Engineer: The target is the sensor of an ECF-type sigma factor from an unclassified Dyadobacter, possibly a single domain of it.

Target sequence: MILSFGQTDASGQSQMSAERQKLSDIKISIISNRLNLSPEQSIRFWPVYNEYSAKRRGIHKEIRQIINYKKSPEVSDVKSSEDIIRVHQLKQNELDLDKKYQQRFLDIISANQLGELYMAETEYSKMLLERLKK

Starting binder: MPPSSSREAEIRRLMAELEELERELEELERQERDNGSSPANQAAISSVARQIDDVMELLMILMQ

Analyst: All structures and binding effects here are computed predictions, not measurements.

Engineer: Is the binder variant with p.Ser46Asp and p.Gln64Phe affinity-enhancing, affinity-reducing or neutral?

Analyst: Strongly affinity-reducing, by prediction. The binder docks differently: position 46 leaves target Tyr118, and position 64 trades target Gln13 and Met16 for Ile63, Ile67 and Lys91. Neither edit can be blamed alone.

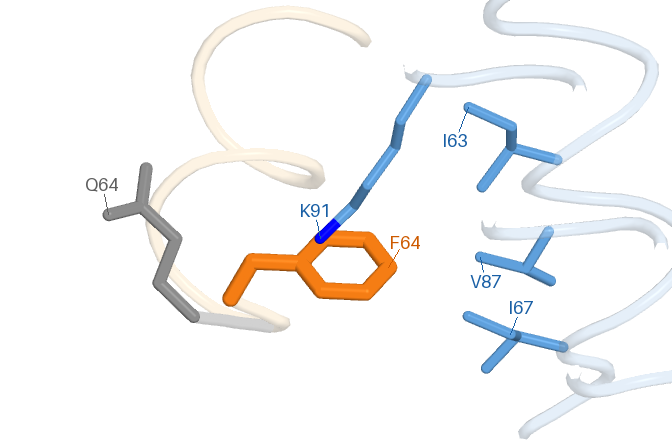
Edit p.Gln64Phe near target Ile63, Ile67 and Lys91 (blue), old side chain gray and new orange, with the old binder overlaid on the new pose. Throughout, dashed lines are the polar contacts of just the one model drawn; only those that persist from model to model count as bonds in the text.

Engineer: Does the starting design lose affinity with p.Arg13Trp and p.Arg50Met?

Analyst: Yes, a large loss is predicted. Binder Trp13 gives up the hydrogen bond to target Asn68. Uncharged Met50 loses the salt bridge to target Glu121 and the hydrogen bond to Tyr52, and the pose shifts.

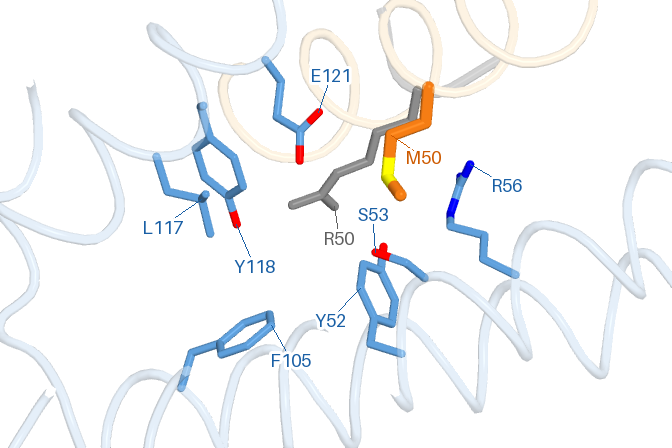
Edit p.Arg50Met among target Tyr52, Ser53, Arg56 and Glu121.

Engineer: Does it bind better with p.Arg13Lys and p.Ser46Glu?

Analyst: No, far worse in the prediction, and in a different pose. Binder Lys13 loses target Asn68, and binder Glu46 loses target Tyr118. An acid at 46 may be unwelcome, though both examples come with another edit.

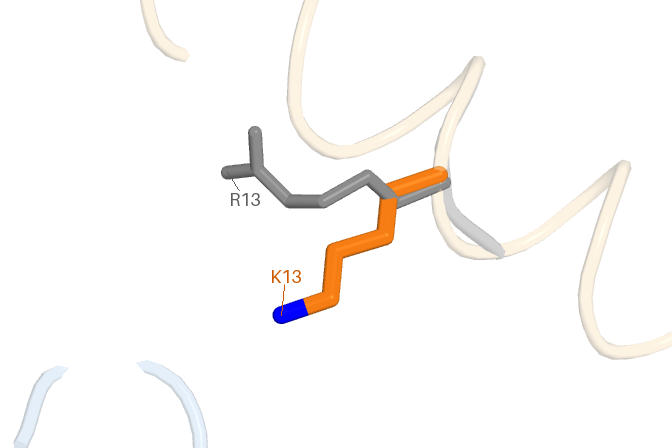
Edit p.Arg13Lys, with the old binder overlaid on the new pose and no target residue near enough to draw.

Engineer: If the baseline, still the starting design, acquires p.Leu25Phe and p.Arg50Lys, which way would binding move?

Analyst: Sharply downward, as modelled. Binder Lys50 keeps the bridge to target Glu121 but not the hydrogen bond to Tyr52. The bulkier Phe25 meets target Thr122 and Lys126, while the binder shifts and loses contacts at its positions 45 and 46.

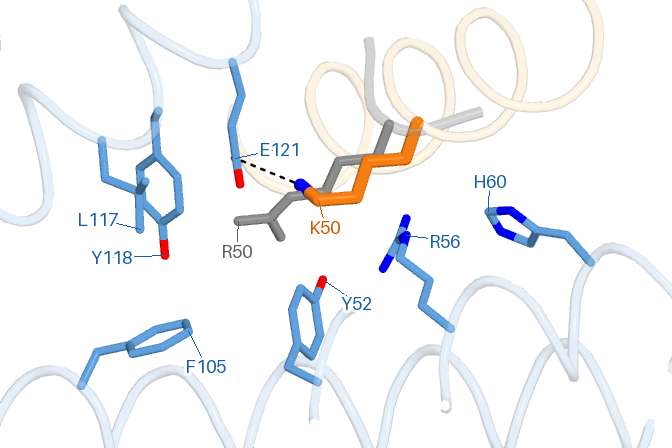
Edit p.Arg50Lys beside target Tyr52, Arg56 and Glu121.

Engineer: I need a binder at least as good as the baseline. Does p.Glu22Tyr with p.Gln42Asn clear that bar?

Analyst: No, it is predicted to fall far short. Binder Tyr22 exchanges a salt bridge with target Lys133 for a hydrogen bond to the Ser125 backbone. Binder Asn42 reaches target Tyr118, but the pose moves, separating binder Leu14 and Glu17 from target Arg64.

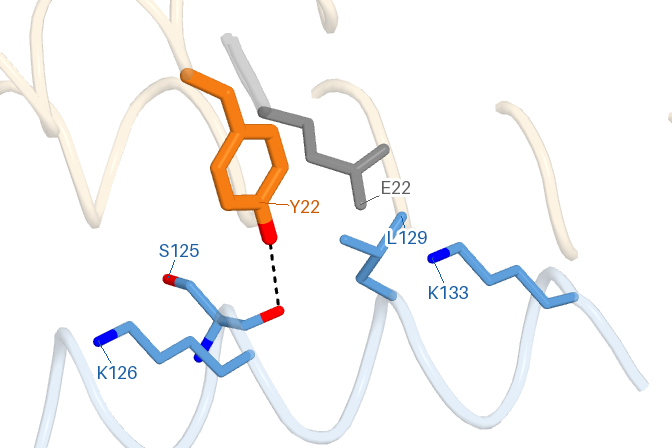
Edit p.Glu22Tyr near target Ser125, Leu129 and Lys133.

Engineer: Sort p.Leu58Phe with p.Ile61Glu: stronger binder, weaker binder or no change.

Analyst: Stronger binder, by prediction, and the new baseline. Binder Leu58 touched only target Arg64, whereas Phe58 also lies against Arg57, His60 and Lys61. Binder Glu61 replaces contact with target Arg20 by a salt bridge to Lys61. A broad ring and an acid plausibly suit these long, basic side chains.

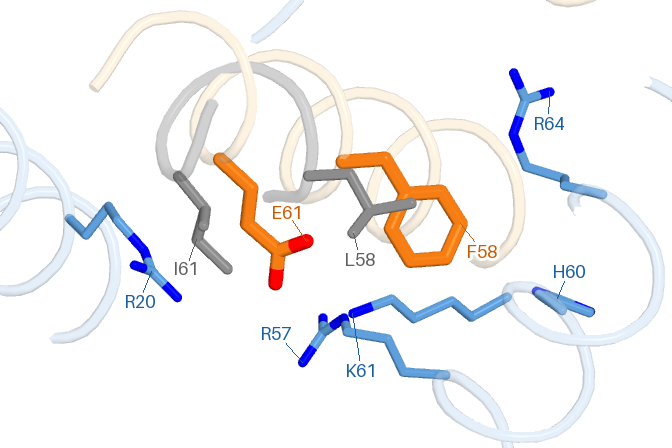
Edits p.Leu58Phe and p.Ile61Glu with target Arg20, Arg57, His60, Lys61 and Arg64.

Engineer: How would you classify p.Met56Leu with p.Phe58Glu on that baseline?

Analyst: Affinity-reducing, as computed. Binder Glu58 bridges to target Arg64 but gives up Arg57 and His60, and the shorter Leu56 no longer reaches target Leu132. The new charge pair apparently cannot repay the lost packing.

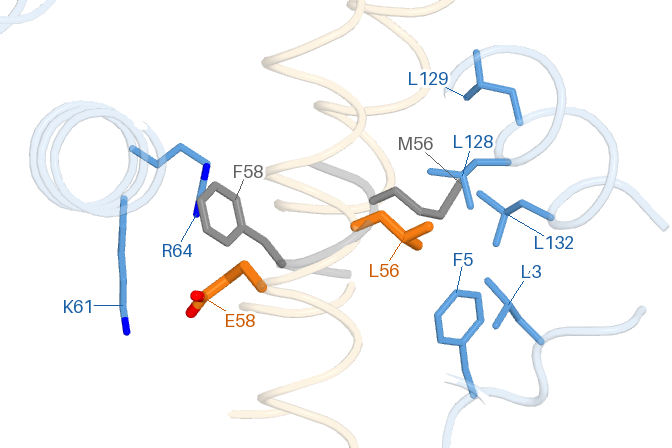
Edits p.Phe58Glu and p.Met56Leu with target Lys61, Arg64, Leu128 and Leu132.

Engineer: Does the variant with p.Met15Leu and p.Glu29Lys lose affinity?

Analyst: No, predicted affinity is preserved, though a tie leaves the baseline unchanged. Binder Leu15 still touches target Leu132. Reversing the charge at 29 removes the salt bridge to target Lys126, suggesting that bridge is dispensable.

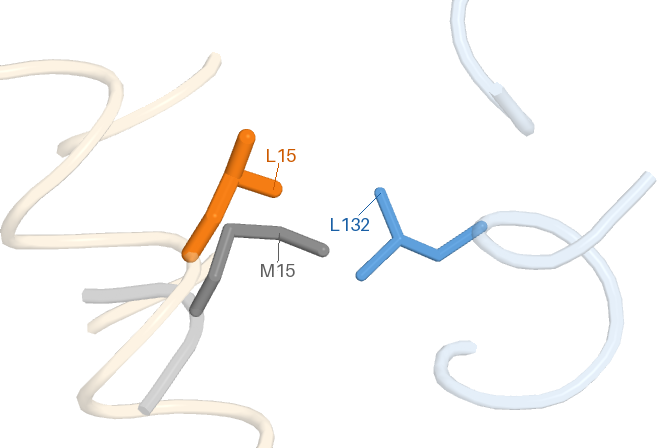
Edit p.Met15Leu beside target Leu132.

Engineer: Is binding better with p.Ile45Lys and p.Ser46Ala?

Analyst: Yes, it is predicted to be better, and both edits join the baseline. Binder Lys45 keeps target Thr122, and Ala46 keeps target Tyr118, which binder Ala43 now touches too. These similar contacts explain little. Alanine may stabilize the helix, and lysine may tolerate solvent better than isoleucine.

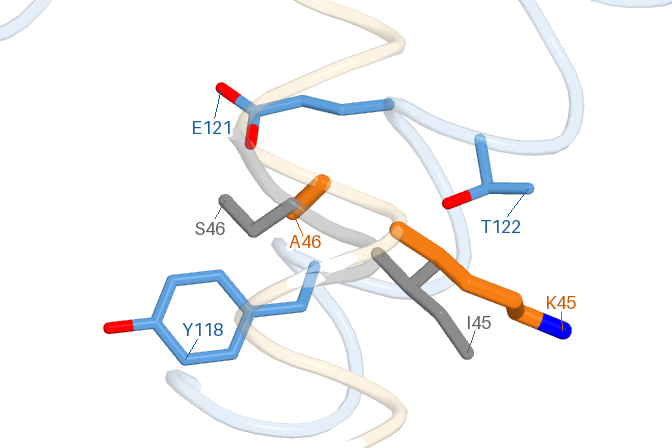
Edits p.Ser46Ala and p.Ile45Lys near target Tyr118, Glu121 and Thr122.

Engineer: Suppose this baseline acquires p.Gln42Leu and p.Asp53Glu. Where would binding go?

Analyst: Probably nowhere; the prediction stays flat. Binder Leu42 touches target Tyr118 as well as Met119. Binder Glu53 keeps the bridge to target Lys27 and swaps Arg57 for Arg56, so this basic cluster seems to accept either acid.

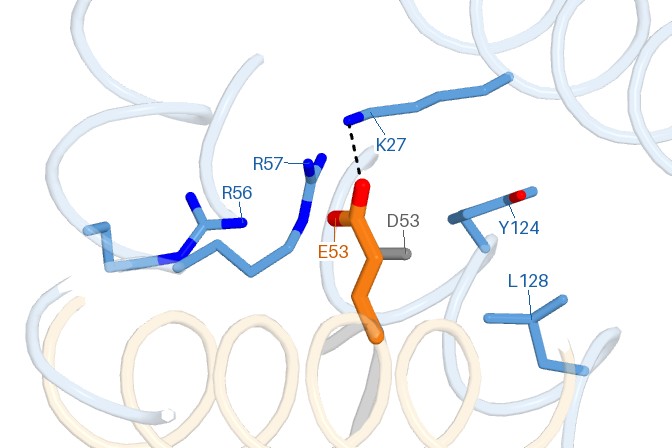
Edit p.Asp53Glu among target Lys27, Arg56, Arg57 and Tyr124.

Engineer: Is the variant with p.Glu10Ile and p.Arg50Lys at least as good as the baseline?

Analyst: Yes, it is predicted to match it. Binder Ile10 trades polar bonds to target Arg64 and Asn68 for contact with Tyr69, while binder Lys50 still bridges to target Glu121. Lysine's earlier setback may therefore reflect its partner, p.Leu25Phe, although the baseline also differs.

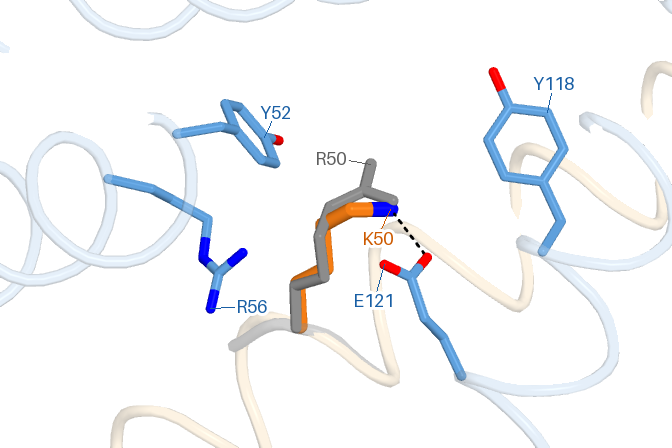
Edit p.Arg50Lys with target Tyr52, Arg56, Tyr118 and Glu121.

Engineer: Which bin takes p.Gln51Arg with p.Met56Tyr: stronger, weaker or no change?

Analyst: No change is predicted. Binder Arg51 gains a hydrogen bond to target His60 and a salt bridge to Glu94. Binder Tyr56 keeps target Leu128 and Leu132 and adds Leu23. The contacts do not explain why no benefit follows.

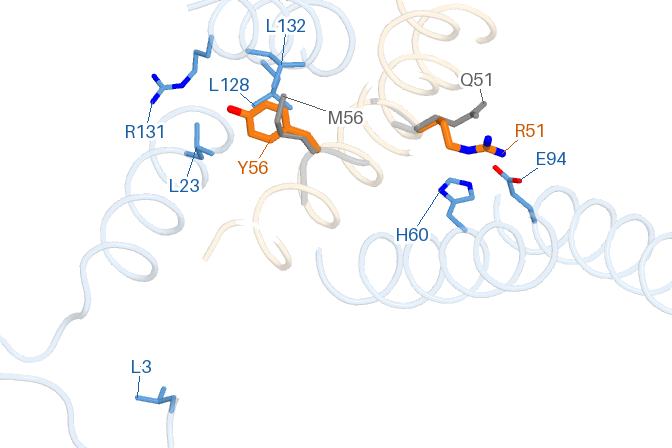
Edits p.Met56Tyr and p.Gln51Arg with target Leu23, His60, Glu94, Leu128 and Leu132.

Engineer: Classify p.Ile52Phe with p.Phe58Arg: enhancing, reducing or neutral?

Analyst: Affinity-reducing in the prediction. Binder Arg58 puts positive charge beside target Arg64 and loses the ring's other contacts, a plausible cost. Binder Phe52 may contribute too, leaving target Ser125 to sit against Leu128, Leu129 and Leu132.

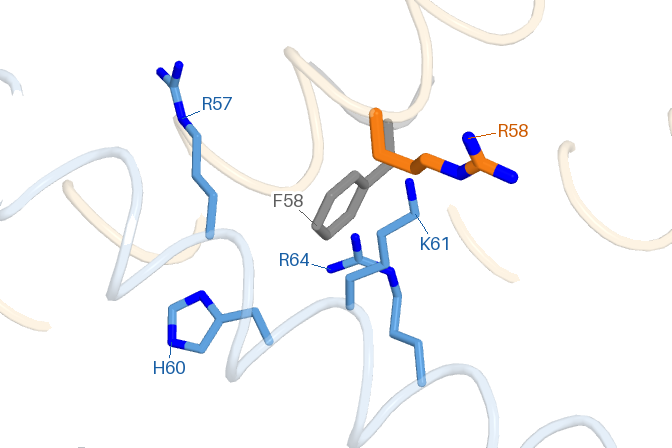
Edit p.Phe58Arg near target Arg57, His60, Lys61 and Arg64.

Engineer: Is affinity lost with p.Gln42Leu and p.Met63Glu?

Analyst: No, it is expected to hold. Binder Leu42 again adds target Tyr118 without evident gain. Position 63 only grazes target Met16 with either side chain, which may explain its tolerance.

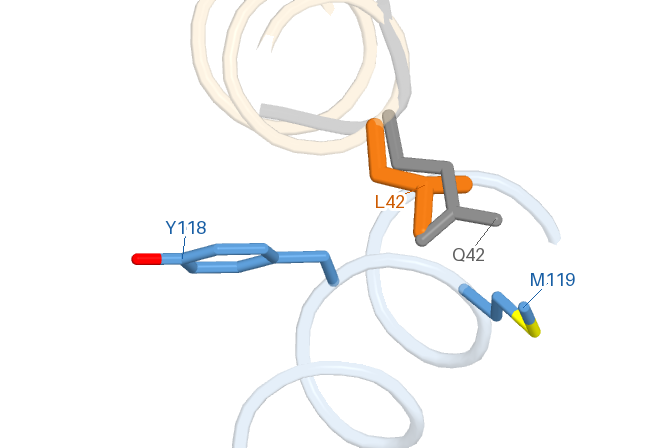
Edit p.Gln42Leu beside target Tyr118 and Met119.

Engineer: Does the binder do better with p.Ile52Arg and p.Met63Phe?

Analyst: No, predicted binding is far worse. Binder Arg52 hydrogen-bonds to target Ser125 but loses isoleucine's contact with Leu129. The pose shifts, and binder Phe63 meets target Leu132 instead of skimming Met16. A charge probably fits poorly on that leucine-rich surface, though the edit is not isolated.

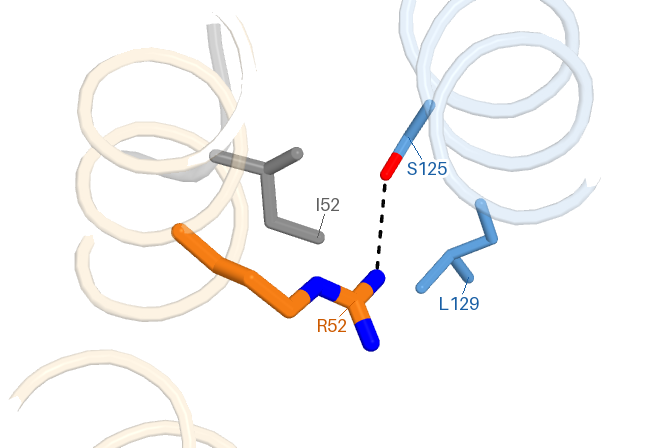
Edit p.Ile52Arg beside target Ser125 and Leu129.

Engineer: Which direction would p.Glu57Phe with p.Met60Gln take binding?

Analyst: Neither, most likely; computed binding stays level. Binder Phe57 still leans on target Arg57 but loses the salt bridge to Arg20. Binder Gln60 retains target Met16 while releasing Arg20 and Leu23. Those contacts appear expendable here.

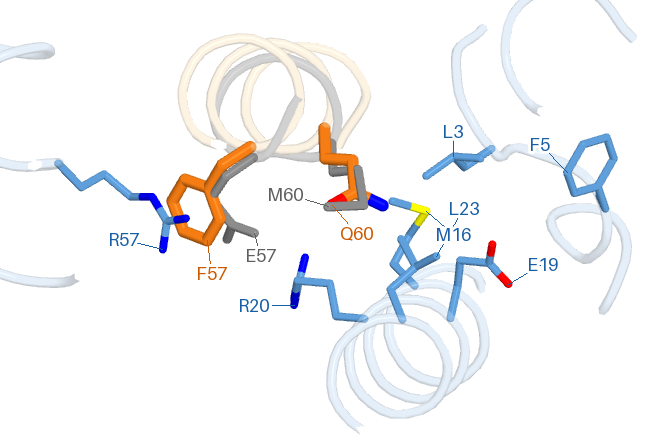
Edits p.Met60Gln and p.Glu57Phe with target Met16, Arg20, Leu23 and Arg57.

Engineer: Does p.Ala43Tyr with p.Met60Val meet the baseline's standard?

Analyst: Yes, it about matches it in predicted binding. Binder Tyr43 touches target Tyr118 as alanine did. The shorter Val60 keeps target Met16 and Arg20 but misses Leu23, again without apparent cost.

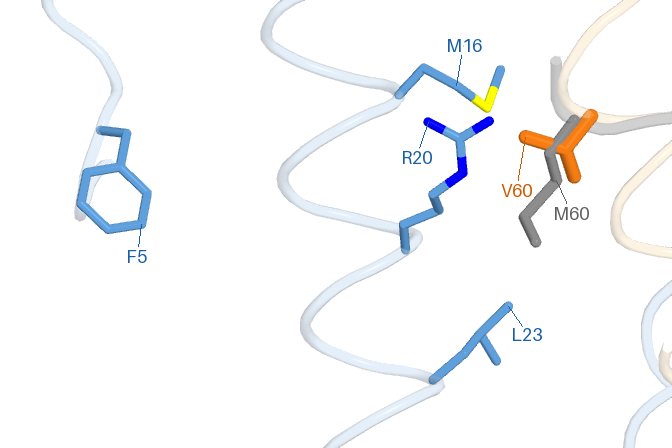
Edit p.Met60Val near target Met16, Arg20 and Leu23.

Engineer: Which design is best overall?

Analyst: The baseline carrying p.Ile45Lys, p.Ser46Ala, p.Leu58Phe and p.Ile61Glu. It is predicted to bind better than the start, with a confidently modelled interface.

Final binder: MPPSSSREAEIRRLMAELEELERELEELERQERDNGSSPANQAAKASVARQIDDVMEFLMELMQ

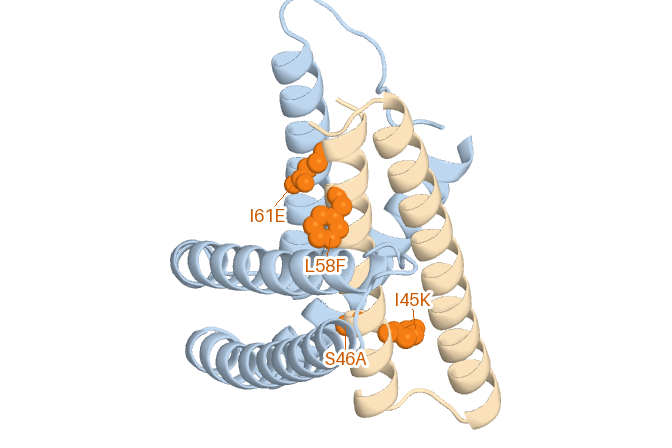
The whole final complex, target pale blue and binder pale orange, with side chains that differ from the start as orange spheres.

Engineer: What does this target want from a binder?

Analyst: The predictions favor a second helix that combines acids with nonpolar packing, though paired edits make each position's role an inference. Binder Asp53, Asp54 and Glu61 complement target Lys27, Arg56, Arg57, Arg20 and Lys61, while an aromatic ring at binder 58 spans target Arg57 to Arg64. Binder 52 and 56 suit hydrophobic side chains facing target Leu128, Leu129 and Leu132. Binder 50 suits a positive charge for target Glu121, and small Ala46, alongside Lys45, suits target Tyr118. From the first helix, Glu17 and Glu22 bridge to target Arg64 and Lys133.

The predictions disfavor variants with an acid at binder 46, arginine at 52, either charge at 58, no charge at 50, or an aromatic at 22 or 25. Every large predicted loss comes with a moved binder, so preserving the pose appears to matter more than adding contacts.